# A Nanobody Meets an MliC Family Protein: Reading an Interface One Replacement at a Time

One phenylalanine on a strand of the target gives this site its character. It is aromatic and greasy, and it has greasy neighbors on nearby strands, while charged and polar residues also line the site. A binder here has to satisfy both kinds of surface.

The target is an MliC family protein from Bacteroidota, a family known for inhibiting lysozyme. The binder is a nanobody, a single antibody domain that makes contact largely through three loops, CDR1, CDR2 and CDR3. Residues are numbered sequentially along each chain as shown, not by an antibody scheme.

Target sequence: MKNIILVSSLCFTSIFVACNHAPKTKPSSEGISKEKSETKEDLAPYTLTDNEGKTLTIEFNHKRDQVSLNFNGENIILRIEKPASGIWYKNDLYELRGKGNDVELTKEGKVIFTHNDEIITAEAKDKSGQTLYMEFNNTVRTATLTLGEETIELVDQKPASGMWYKNDHYEFRGKGEKVELSKDGKIIFQN

Starting nanobody: QVQLQESGGGLVQAGGSLRLSCAASGYTFSLYSMGWYRQAPGKEREFVAAITWDGSTYYADSVKGRFTISRDNAKNTVYLQMNSLKPEDTAVYYCAARSRSDRFKFYWGQGTQVTVSS

Computed backbone of the complex, before any changes:
Amino acid sequence: MKNIILVSSLCFTSIFVACNHAPKTKPSSEGISKEKSETKEDLAPYTLTDNEGKTLTIEFNHKRDQVSLNFNGENIILRIEKPASGIWYKNDLYELRGKGNDVELTKEGKVIFTHNDEIITAEAKDKSGQTLYMEFNNTVRTATLTLGEETIELVDQKPASGMWYKNDHYEFRGKGEKVELSKDGKIIFQN
Amino acid sequence: QVQLQESGGGLVQAGGSLRLSCAASGYTFSLYSMGWYRQAPGKEREFVAAITWDGSTYYADSVKGRFTISRDNAKNTVYLQMNSLKPEDTAVYYCAARSRSDRFKFYWGQGTQVTVSS
Repeated sequence: MKNIILVSSLCFTSIFVACNHAPKTKPSSEGISKEKSETKEDLAPYTLTDNEGKTLTIEFNHKRDQVSLNFNGENIILRIEKPASGIWYKNDLYELRGKGNDVELTKEGKVIFTHNDEIITAEAKDKSGQTLYMEFNNTVRTATLTLGEETIELVDQKPASGMWYKNDHYEFRGKGEKVELSKDGKIIFQN
Repeated sequence: QVQLQESGGGLVQAGGSLRLSCAASGYTFSLYSMGWYRQAPGKEREFVAAITWDGSTYYADSVKGRFTISRDNAKNTVYLQMNSLKPEDTAVYYCAARSRSDRFKFYWGQGTQVTVSS
């Protein structure tokens, strides 16, 4: 540690402590109306909607390994568990499980809220027999492509027609059943 | 996967300005919402500002009008312009990122110290 006192001479203490991880997202109803909410929140309360129009507001508190939910006007505090994948929080009555952007809330073992993003999958084969697996998340306008062992995440470019997704190194274009994937300007898949 | 590196912290007089930068690597920057948090000695980490992947911005009440968050997707960098700094803005500032396609996956930088002297 080469920093002198200049650094955290004051209350210093473990400046680089464990992180709290609730990123803020813009709810669809948006408008986090008046933020009076506040100062102690982790990175964002955000709101999900189920297929019946019910909403679940979620706020992570990673410092306390907790999540706060608001559902039907009720505030519910859950504690983190250690799942093999995804997320898992629970208390004596409620359990929140999720993966990706999908979540399921149960009360006493009964599902009371489910949110799923709109996912559409497809695949294509090129002349050499390679298969490109495509997963389109239309809720957040992303695509995840799998070619061999490589997984590539891309962002919708909102073309007037057809499909166009890209990131810093990859570009995916499609129209009808024809698709083309390039890396740094070189085509690596084409049907 | 996402790796975040903050820079631009330092010592500044009250009323002064600093600009923090957070460079992201490992994934395409436009796939993330980005934010800044801070933690003063003896206090809990608190939200400062966020900019979502679609460009919407959010600020804590204590910094509205003084701080501006922005992003440059071509440079994979998010910025926090801090003007009219006050001693109570003294803290370690952390960059954070959240996946657009997996809202439960979060990444944090190591933090950069900002000290505002009176």

The phenylalanine is the target's F60. In the starting model, the binder's F104 and F106, both in CDR3, rest against it. F104 also reaches the target's Y46, I87 and V103. In CDR1, the binder's L31 lies against the target's T142, E153 and V155.

The structures are computed, not measured, and so is every verdict on binding, which reflects how favorably a structure prediction model rated the interface. Each round alters the current lead, and a variant takes over only if it is predicted to be better.

## Round 1: S30L

Q: Position 30 of the binder sits in CDR1. What happens when its small, polar serine becomes a larger, greasy leucine?

A: The replacement is predicted to be neutral, and the starting design remains the current lead. S30 makes only marginal contact with the target's V155, whereas L30 rests firmly against it. Greasy on greasy is sensible chemistry, yet the modelled interface is no better for it. The pose also moves a little, and the contacts don't explain why the extra touch counts for nothing.

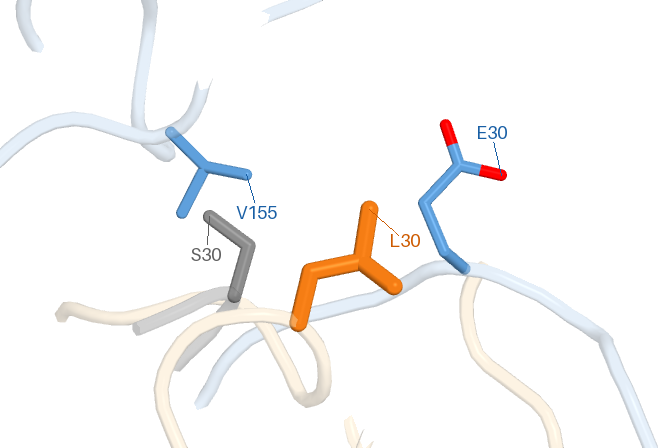
Close-up of S30L near the target's E30 and V155, with the old side chain in gray, the new one in orange and the target's residues in blue. Each close-up shows one of several predicted models, with close polar atoms joined by dashes; a bond that most other predictions lack is treated as absent in the text.

## Round 2: S56Y + F106W

Q: Two replacements arrive together. S56Y puts an aromatic ring in CDR2, and F106W exchanges one aromatic for a bigger one in CDR3. How does the pair fare?

A: Predicted affinity stays about where it was, so the current lead is unchanged. Y56 finds only a glancing contact with the target's K24, where S56 had no steady partner. W106 keeps F106's contacts with F60 and H62, adds D42 and L43, and forms a hydrogen bond to H62. Meanwhile the binder's R103 loses its packing against N101. That loss may offset the gains, but the pair can't be separated here.

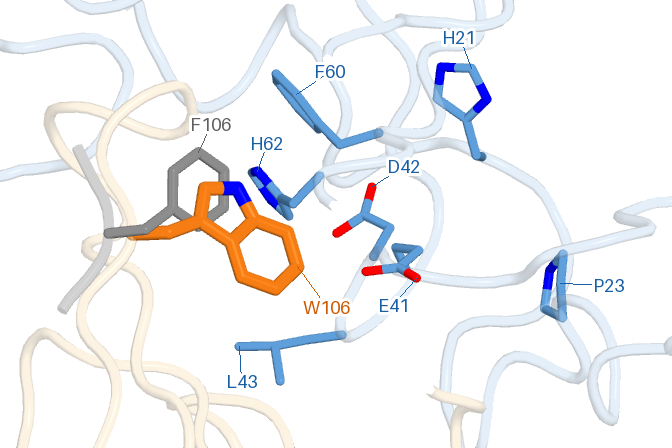
Close-up of F106W beside the target's D42, L43, F60 and H62, with H21, P23 and E41 also drawn.

## Round 3: S30I

Q: Back to position 30 in CDR1, starting again from serine. Does isoleucine, greasy but branched, behave differently from leucine?

A: It is predicted to be tolerated, with no real change, and the current lead stands. I30 gains packing against the target's V155 and N167, and the binder's Y27 now meets H169. In exchange, the binder's T28 loses both its hydrogen bond to N167 and its packing there. A plausible reading is that one set of contacts simply replaces another.

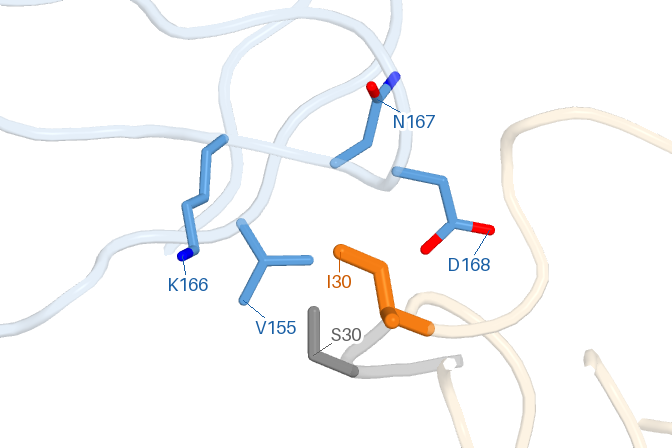
Close-up of S30I near the target's V155, K166, N167 and D168.

## Round 4: S30N

Q: The same serine once more, now replaced by asparagine, which is polar like serine but larger. What does the model make of it?

A: The modelled interface improves, and S30N joins the current lead. The contacts give little help in saying why. N30 touches V155 as lightly as S30 did. Elsewhere, the binder's R103 gains packing against L48 while T28 loses its hydrogen bond to N167. The pose shifts slightly, and the source of the predicted gain remains unexplained.

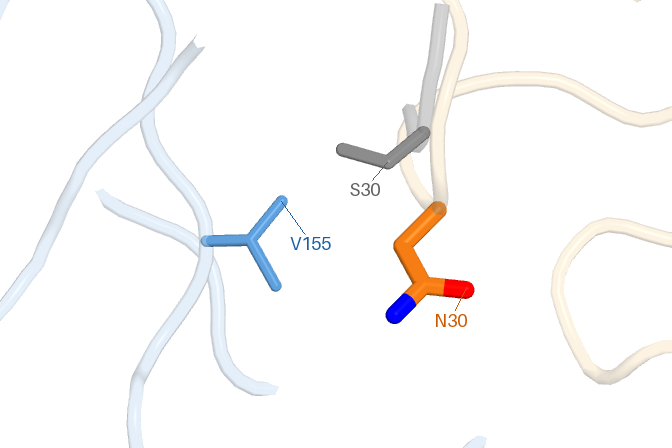
Close-up of S30N beside the target's V155.

## Round 5: A96W + F104E

Q: Both replacements are in CDR3. A96W turns a tiny side chain into the largest one, and F104E turns an aromatic ring into a negative charge. What follows?

A: The pair is predicted to be damaging, and the current lead is kept. W96 does pack against the target's L43, which A96 only grazed. F104, however, had been resting on F60, I87 and V103, and E104 makes only slight contact with G86, I87, G98, K99 and G100. A charged side chain probably suits that greasy patch poorly. The binder also settles in a different pose, and the two replacements are not tested apart.

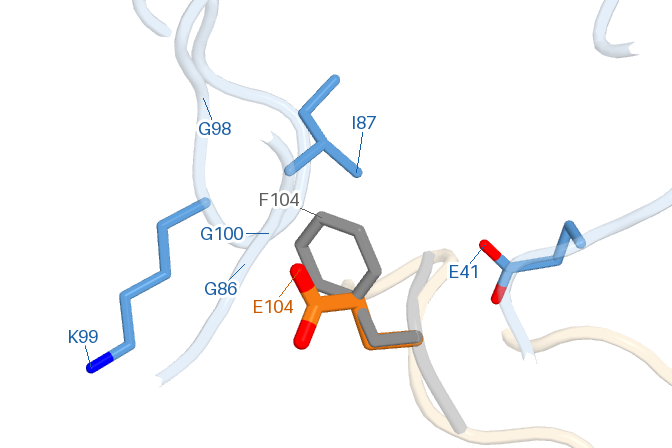
Close-up of F104E, the old binder laid onto the new pose, with the target's E41, G86, I87, G98, K99 and G100.

## Round 6: R103M + F106Y

Q: Two more CDR3 replacements. R103M trades a positive charge for a flexible, greasy side chain, and F106Y adds a hydroxyl to an aromatic ring. Better or worse?

A: Predicted affinity increases, and both replacements enter the current lead. R103 had packed on Y46, L48 and N101 of the target. M103 keeps those and adds I58 and F60, though the arginine side chain's hydrogen bond to the backbone of N101 is gone. Y106 still rests on L43 and F60, now reaches H62, and forms a hydrogen bond to D42. Elsewhere, Y32 gains a hydrogen bond to E153 as S101 loses its own. The likely theme is a greasy side chain for greasy neighbors and a polar group for a charged one, but credit can't be divided between the two.

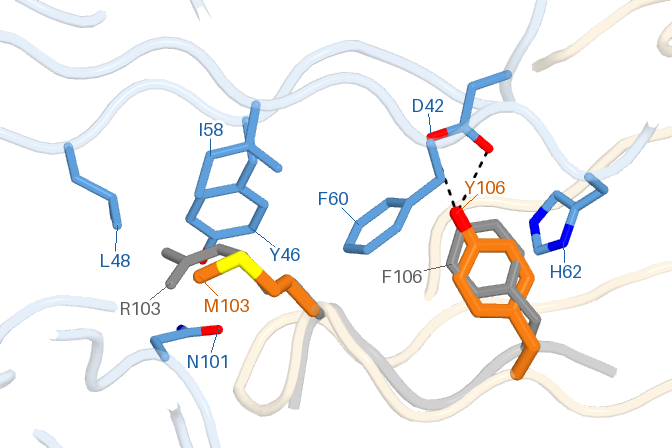
Close-up of R103M and F106Y among the target's D42, Y46, L48, I58, F60, H62 and N101.

## Round 7: D102Y + F104V

Q: Still in CDR3, D102Y replaces a small acid with a large aromatic, and F104V shrinks an aromatic to a small greasy side chain. Does the loop accept them?

A: The pair brings a large predicted loss, and the current lead holds. Before the change, D102 packs on the target's G100 and its backbone bonds to N101, while F104 rests on F60, I87, G98, G100 and V103. Afterwards the model can't place the binder reliably, so there are no new contacts worth interpreting, and nothing shows which replacement matters more.

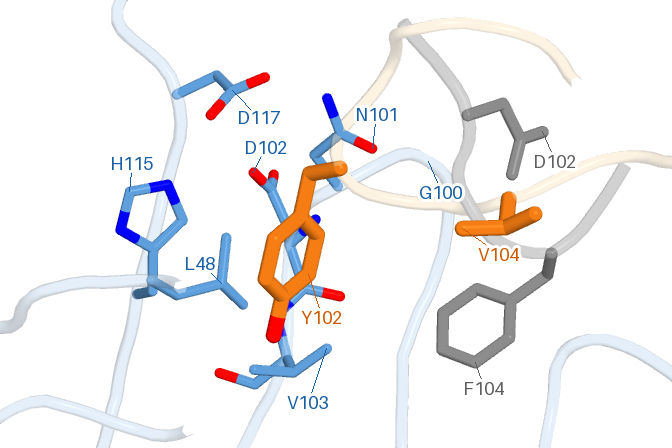
Close-up of D102Y and F104V, the variant laid onto the earlier design's pose, with the target's L48, G100, N101, D102, V103, H115 and D117.

## Round 8: N30I

Q: Position 30 now holds asparagine. What if isoleucine takes its place in this newer background?

A: The result is predicted to be level with the current lead, which therefore stays as it is. N30 and I30 both pack against the target's V155. Two hydrogen bonds disappear elsewhere, from the binder's Y32 to E153 and from N76 to D168, yet the overall prediction hardly moves. The contacts alone don't account for that.

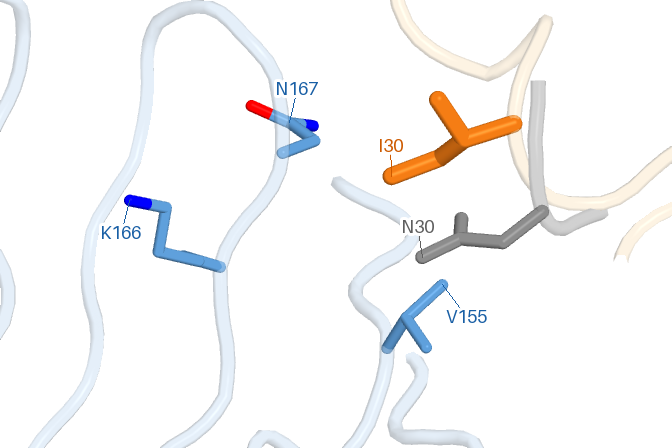
Close-up of N30I, the old binder laid onto the new pose, near the target's V155, K166 and N167.

## Round 9: L31T + D102T

Q: Threonine goes in twice. L31T makes a greasy CDR1 residue smaller and more polar, and D102T removes an acid from CDR3. What is the verdict?

A: The modelled interface deteriorates, and the current lead is retained. L31 had packed on the target's T142, E153, L154 and V155, but T31 keeps only E153, to which it also forms a hydrogen bond. T102 loses the backbone hydrogen bond to N101 and just grazes G100 and N101. The smaller residue at 31 probably gives up useful greasy contact, but its share of the predicted loss can't be isolated.

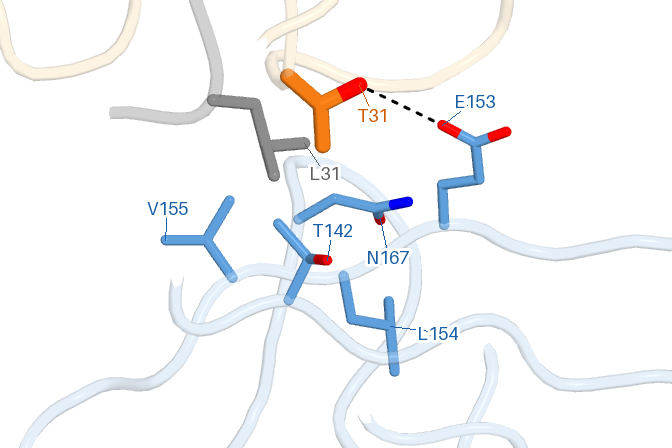
Close-up of L31T beside the target's T142, E153, L154, V155 and N167.

## Round 10: A50G + M103I

Q: A50G removes the last bit of side chain from a CDR2 position, and M103I swaps one greasy residue for a branched one in CDR3. Where does that lead?

A: To a large predicted gain, and both replacements are carried forward in the current lead. G50 only skims the target's L43, on which A50 had packed. I103 keeps Y46, F60, N101 and the backbone hydrogen bond to N101, while letting go of L48 and I58. The notable gains are elsewhere: the binder's Y58 now packs on L43 and bonds to the backbone of A44, and D61 bonds to T39. The smaller glycine may leave room for Y58, though the pair shares the credit. R98 gives up a salt bridge with D42 along the way.

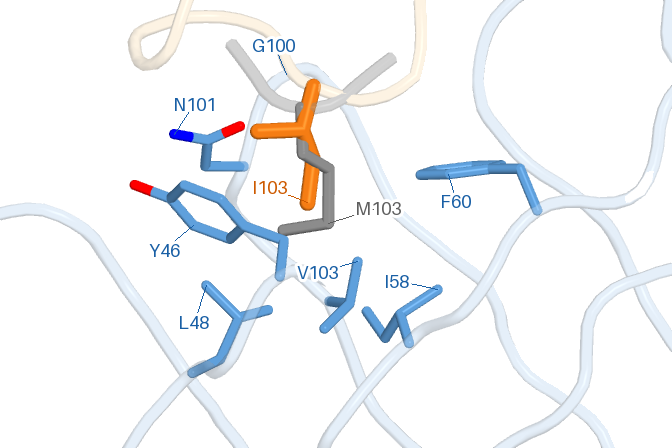
Close-up of M103I among the target's Y46, L48, I58, F60, G100, N101 and V103.

## Round 11: L31T + G35L

Q: Both replacements fall in CDR1. L31T returns, now beside G35L, which puts a bulky greasy side chain where there was none. Can the loop take it?

A: The combination is predicted to be severely damaging, and the current lead is untouched. L31 had packed on the target's T142, E153 and V155, and G35 had only skimmed L43. The model finds no dependable placement for the variant, so the new contacts can't be read, nor can blame be assigned.

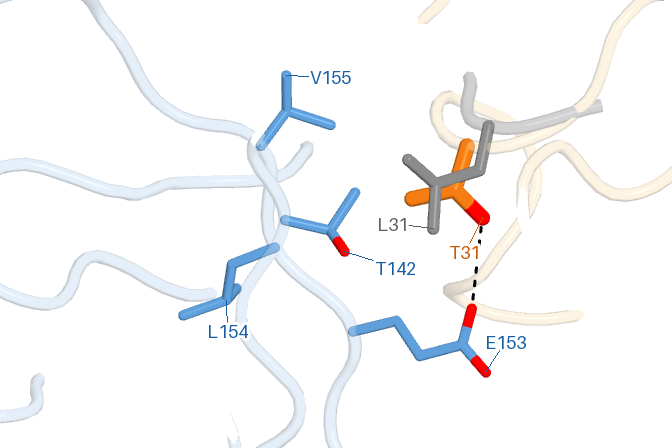
Close-up of L31T near the target's T142, E153, L154 and V155.

## Round 12: G35L

Q: Here G35L is made alone, with L31 left in place. What does the leucine do by itself?

A: Predicted affinity decreases greatly, and the current lead stays. L35 gains no more than a marginal touch on the target's P45. The pose shifts, the binder's Y37 loses its hydrogen bond and packing with D42, and L31 loses T142. New contacts from E44 to R64 and from W53 to V140 don't compensate. Added bulk at 35 probably disturbs its surroundings, and this replacement alone is enough for a large predicted loss.

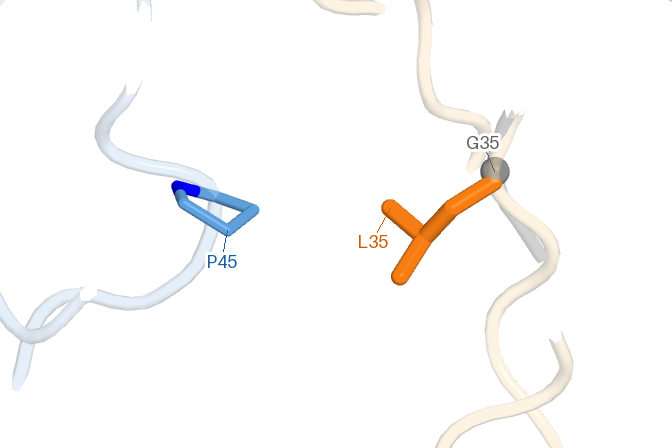
Close-up of G35L, the old binder laid onto the new pose, beside the target's P45.

## Round 13: Y106F

Q: Y106F removes a single hydroxyl from CDR3 and leaves the ring. How much can that matter?

A: A great deal, by this prediction: the loss is large, and the current lead keeps its tyrosine. F106 still packs on the target's L43, F60 and H62, but the hydrogen bond to D42 and the packing there are gone. The binder's Y58 also loses its contacts with L43 and A44. Since only the hydroxyl is removed, its polar partnership with D42 is the likeliest reason.

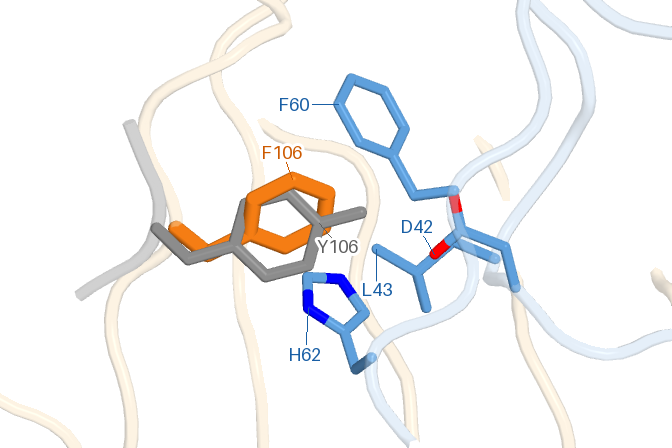
Close-up of Y106F beside the target's D42, L43, F60 and H62.

## Round 14: S33W + Y106M

Q: S33W places a large aromatic in CDR1, while Y106M replaces the tyrosine with a flexible, greasy side chain. What comes of it?

A: The pair is predicted to be strongly damaging, so the current lead remains. W33 gains packing on the target's L43, but M106 keeps only H62 of Y106's partners, losing D42, L43 and F60. Hydrogen bonds from Y58 to A44 and from D61 to T39 vanish too. Methionine offers neither ring nor hydroxyl, which plausibly hurts, though W33's part is unknown.

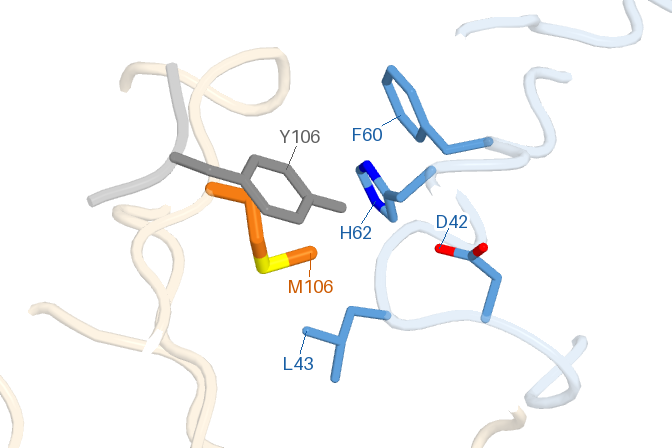
Close-up of Y106M beside the target's D42, L43, F60 and H62.

## Round 15: D102G + F104Y

Q: D102G strips a CDR3 side chain away, and F104Y adds a hydroxyl to the neighboring aromatic. Does position 104 welcome it?

A: The pair carries a large predicted loss, and the current lead is not replaced. Y104 still rests on the target's F60 and I87 and gains G86, but loses Y89, L96 and V103. G102 has only a faint contact with N101. The pose shifts, and Y106 no longer packs on F60. A polar hydroxyl may sit poorly among greasy residues, but D102G could contribute as well.

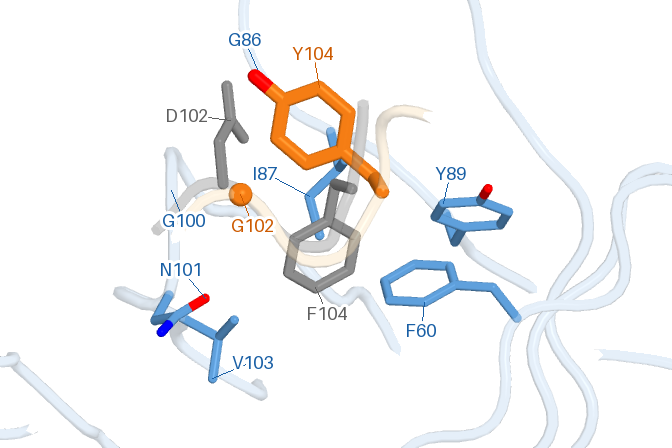
Close-up of F104Y and D102G among the target's F60, G86, I87, Y89, G100, N101 and V103.

## The design that stands

The overall best is the lead set in Round 10. It differs from the start by S30N, A50G, R103I and F106Y, and its predicted gain over the start is large.

Final nanobody: QVQLQESGGGLVQAGGSLRLSCAASGYTFNLYSMGWYRQAPGKEREFVAGITWDGSTYYADSVKGRFTISRDNAKNTVYLQMNSLKPEDTAVYYCAARSRSDIFKYYWGQGTQVTVSS

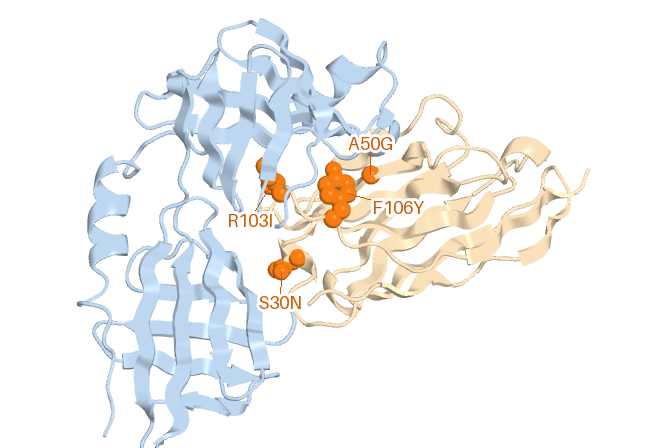
The whole final complex, with the target in pale blue, the binder in pale orange and the side chains that differ from the start as orange spheres.

## What this target wants from a binder

The predictions favor a greasy CDR3 core with one well-placed polar group. Position 104 carries the center: phenylalanine packs on F60, I87, Y89, L96 and V103, and glutamate, valine and tyrosine all appear only in losing pairs. That pattern suggests a large, purely greasy aromatic, though no variant tests it alone. Position 103 seems to favor a greasy side chain against Y46 and F60, with the same caution about paired replacements.

Position 106 offers the clearest lesson. In the later background it favors tyrosine, whose ring meets L43, F60 and H62 while its hydroxyl group answers D42, and losing that hydroxyl alone is predicted to be costly.

In CDR1, position 35 favors glycine, and leucine there is best avoided. L31 offers greasy contact near V155, and threonine appears there only in losing pairs, so its own effect is unsettled. Position 30 is forgiving: asparagine is predicted to beat serine for reasons the contacts don't show, yet isoleucine later matches it.

Position 102 loses in every pair that alters its aspartate, which is reason for care, not proof. Around this core, Y58, D61 and Y37 supply polar contacts to A44, T39 and D42. They are never replaced themselves, but they are worth preserving when neighbors change.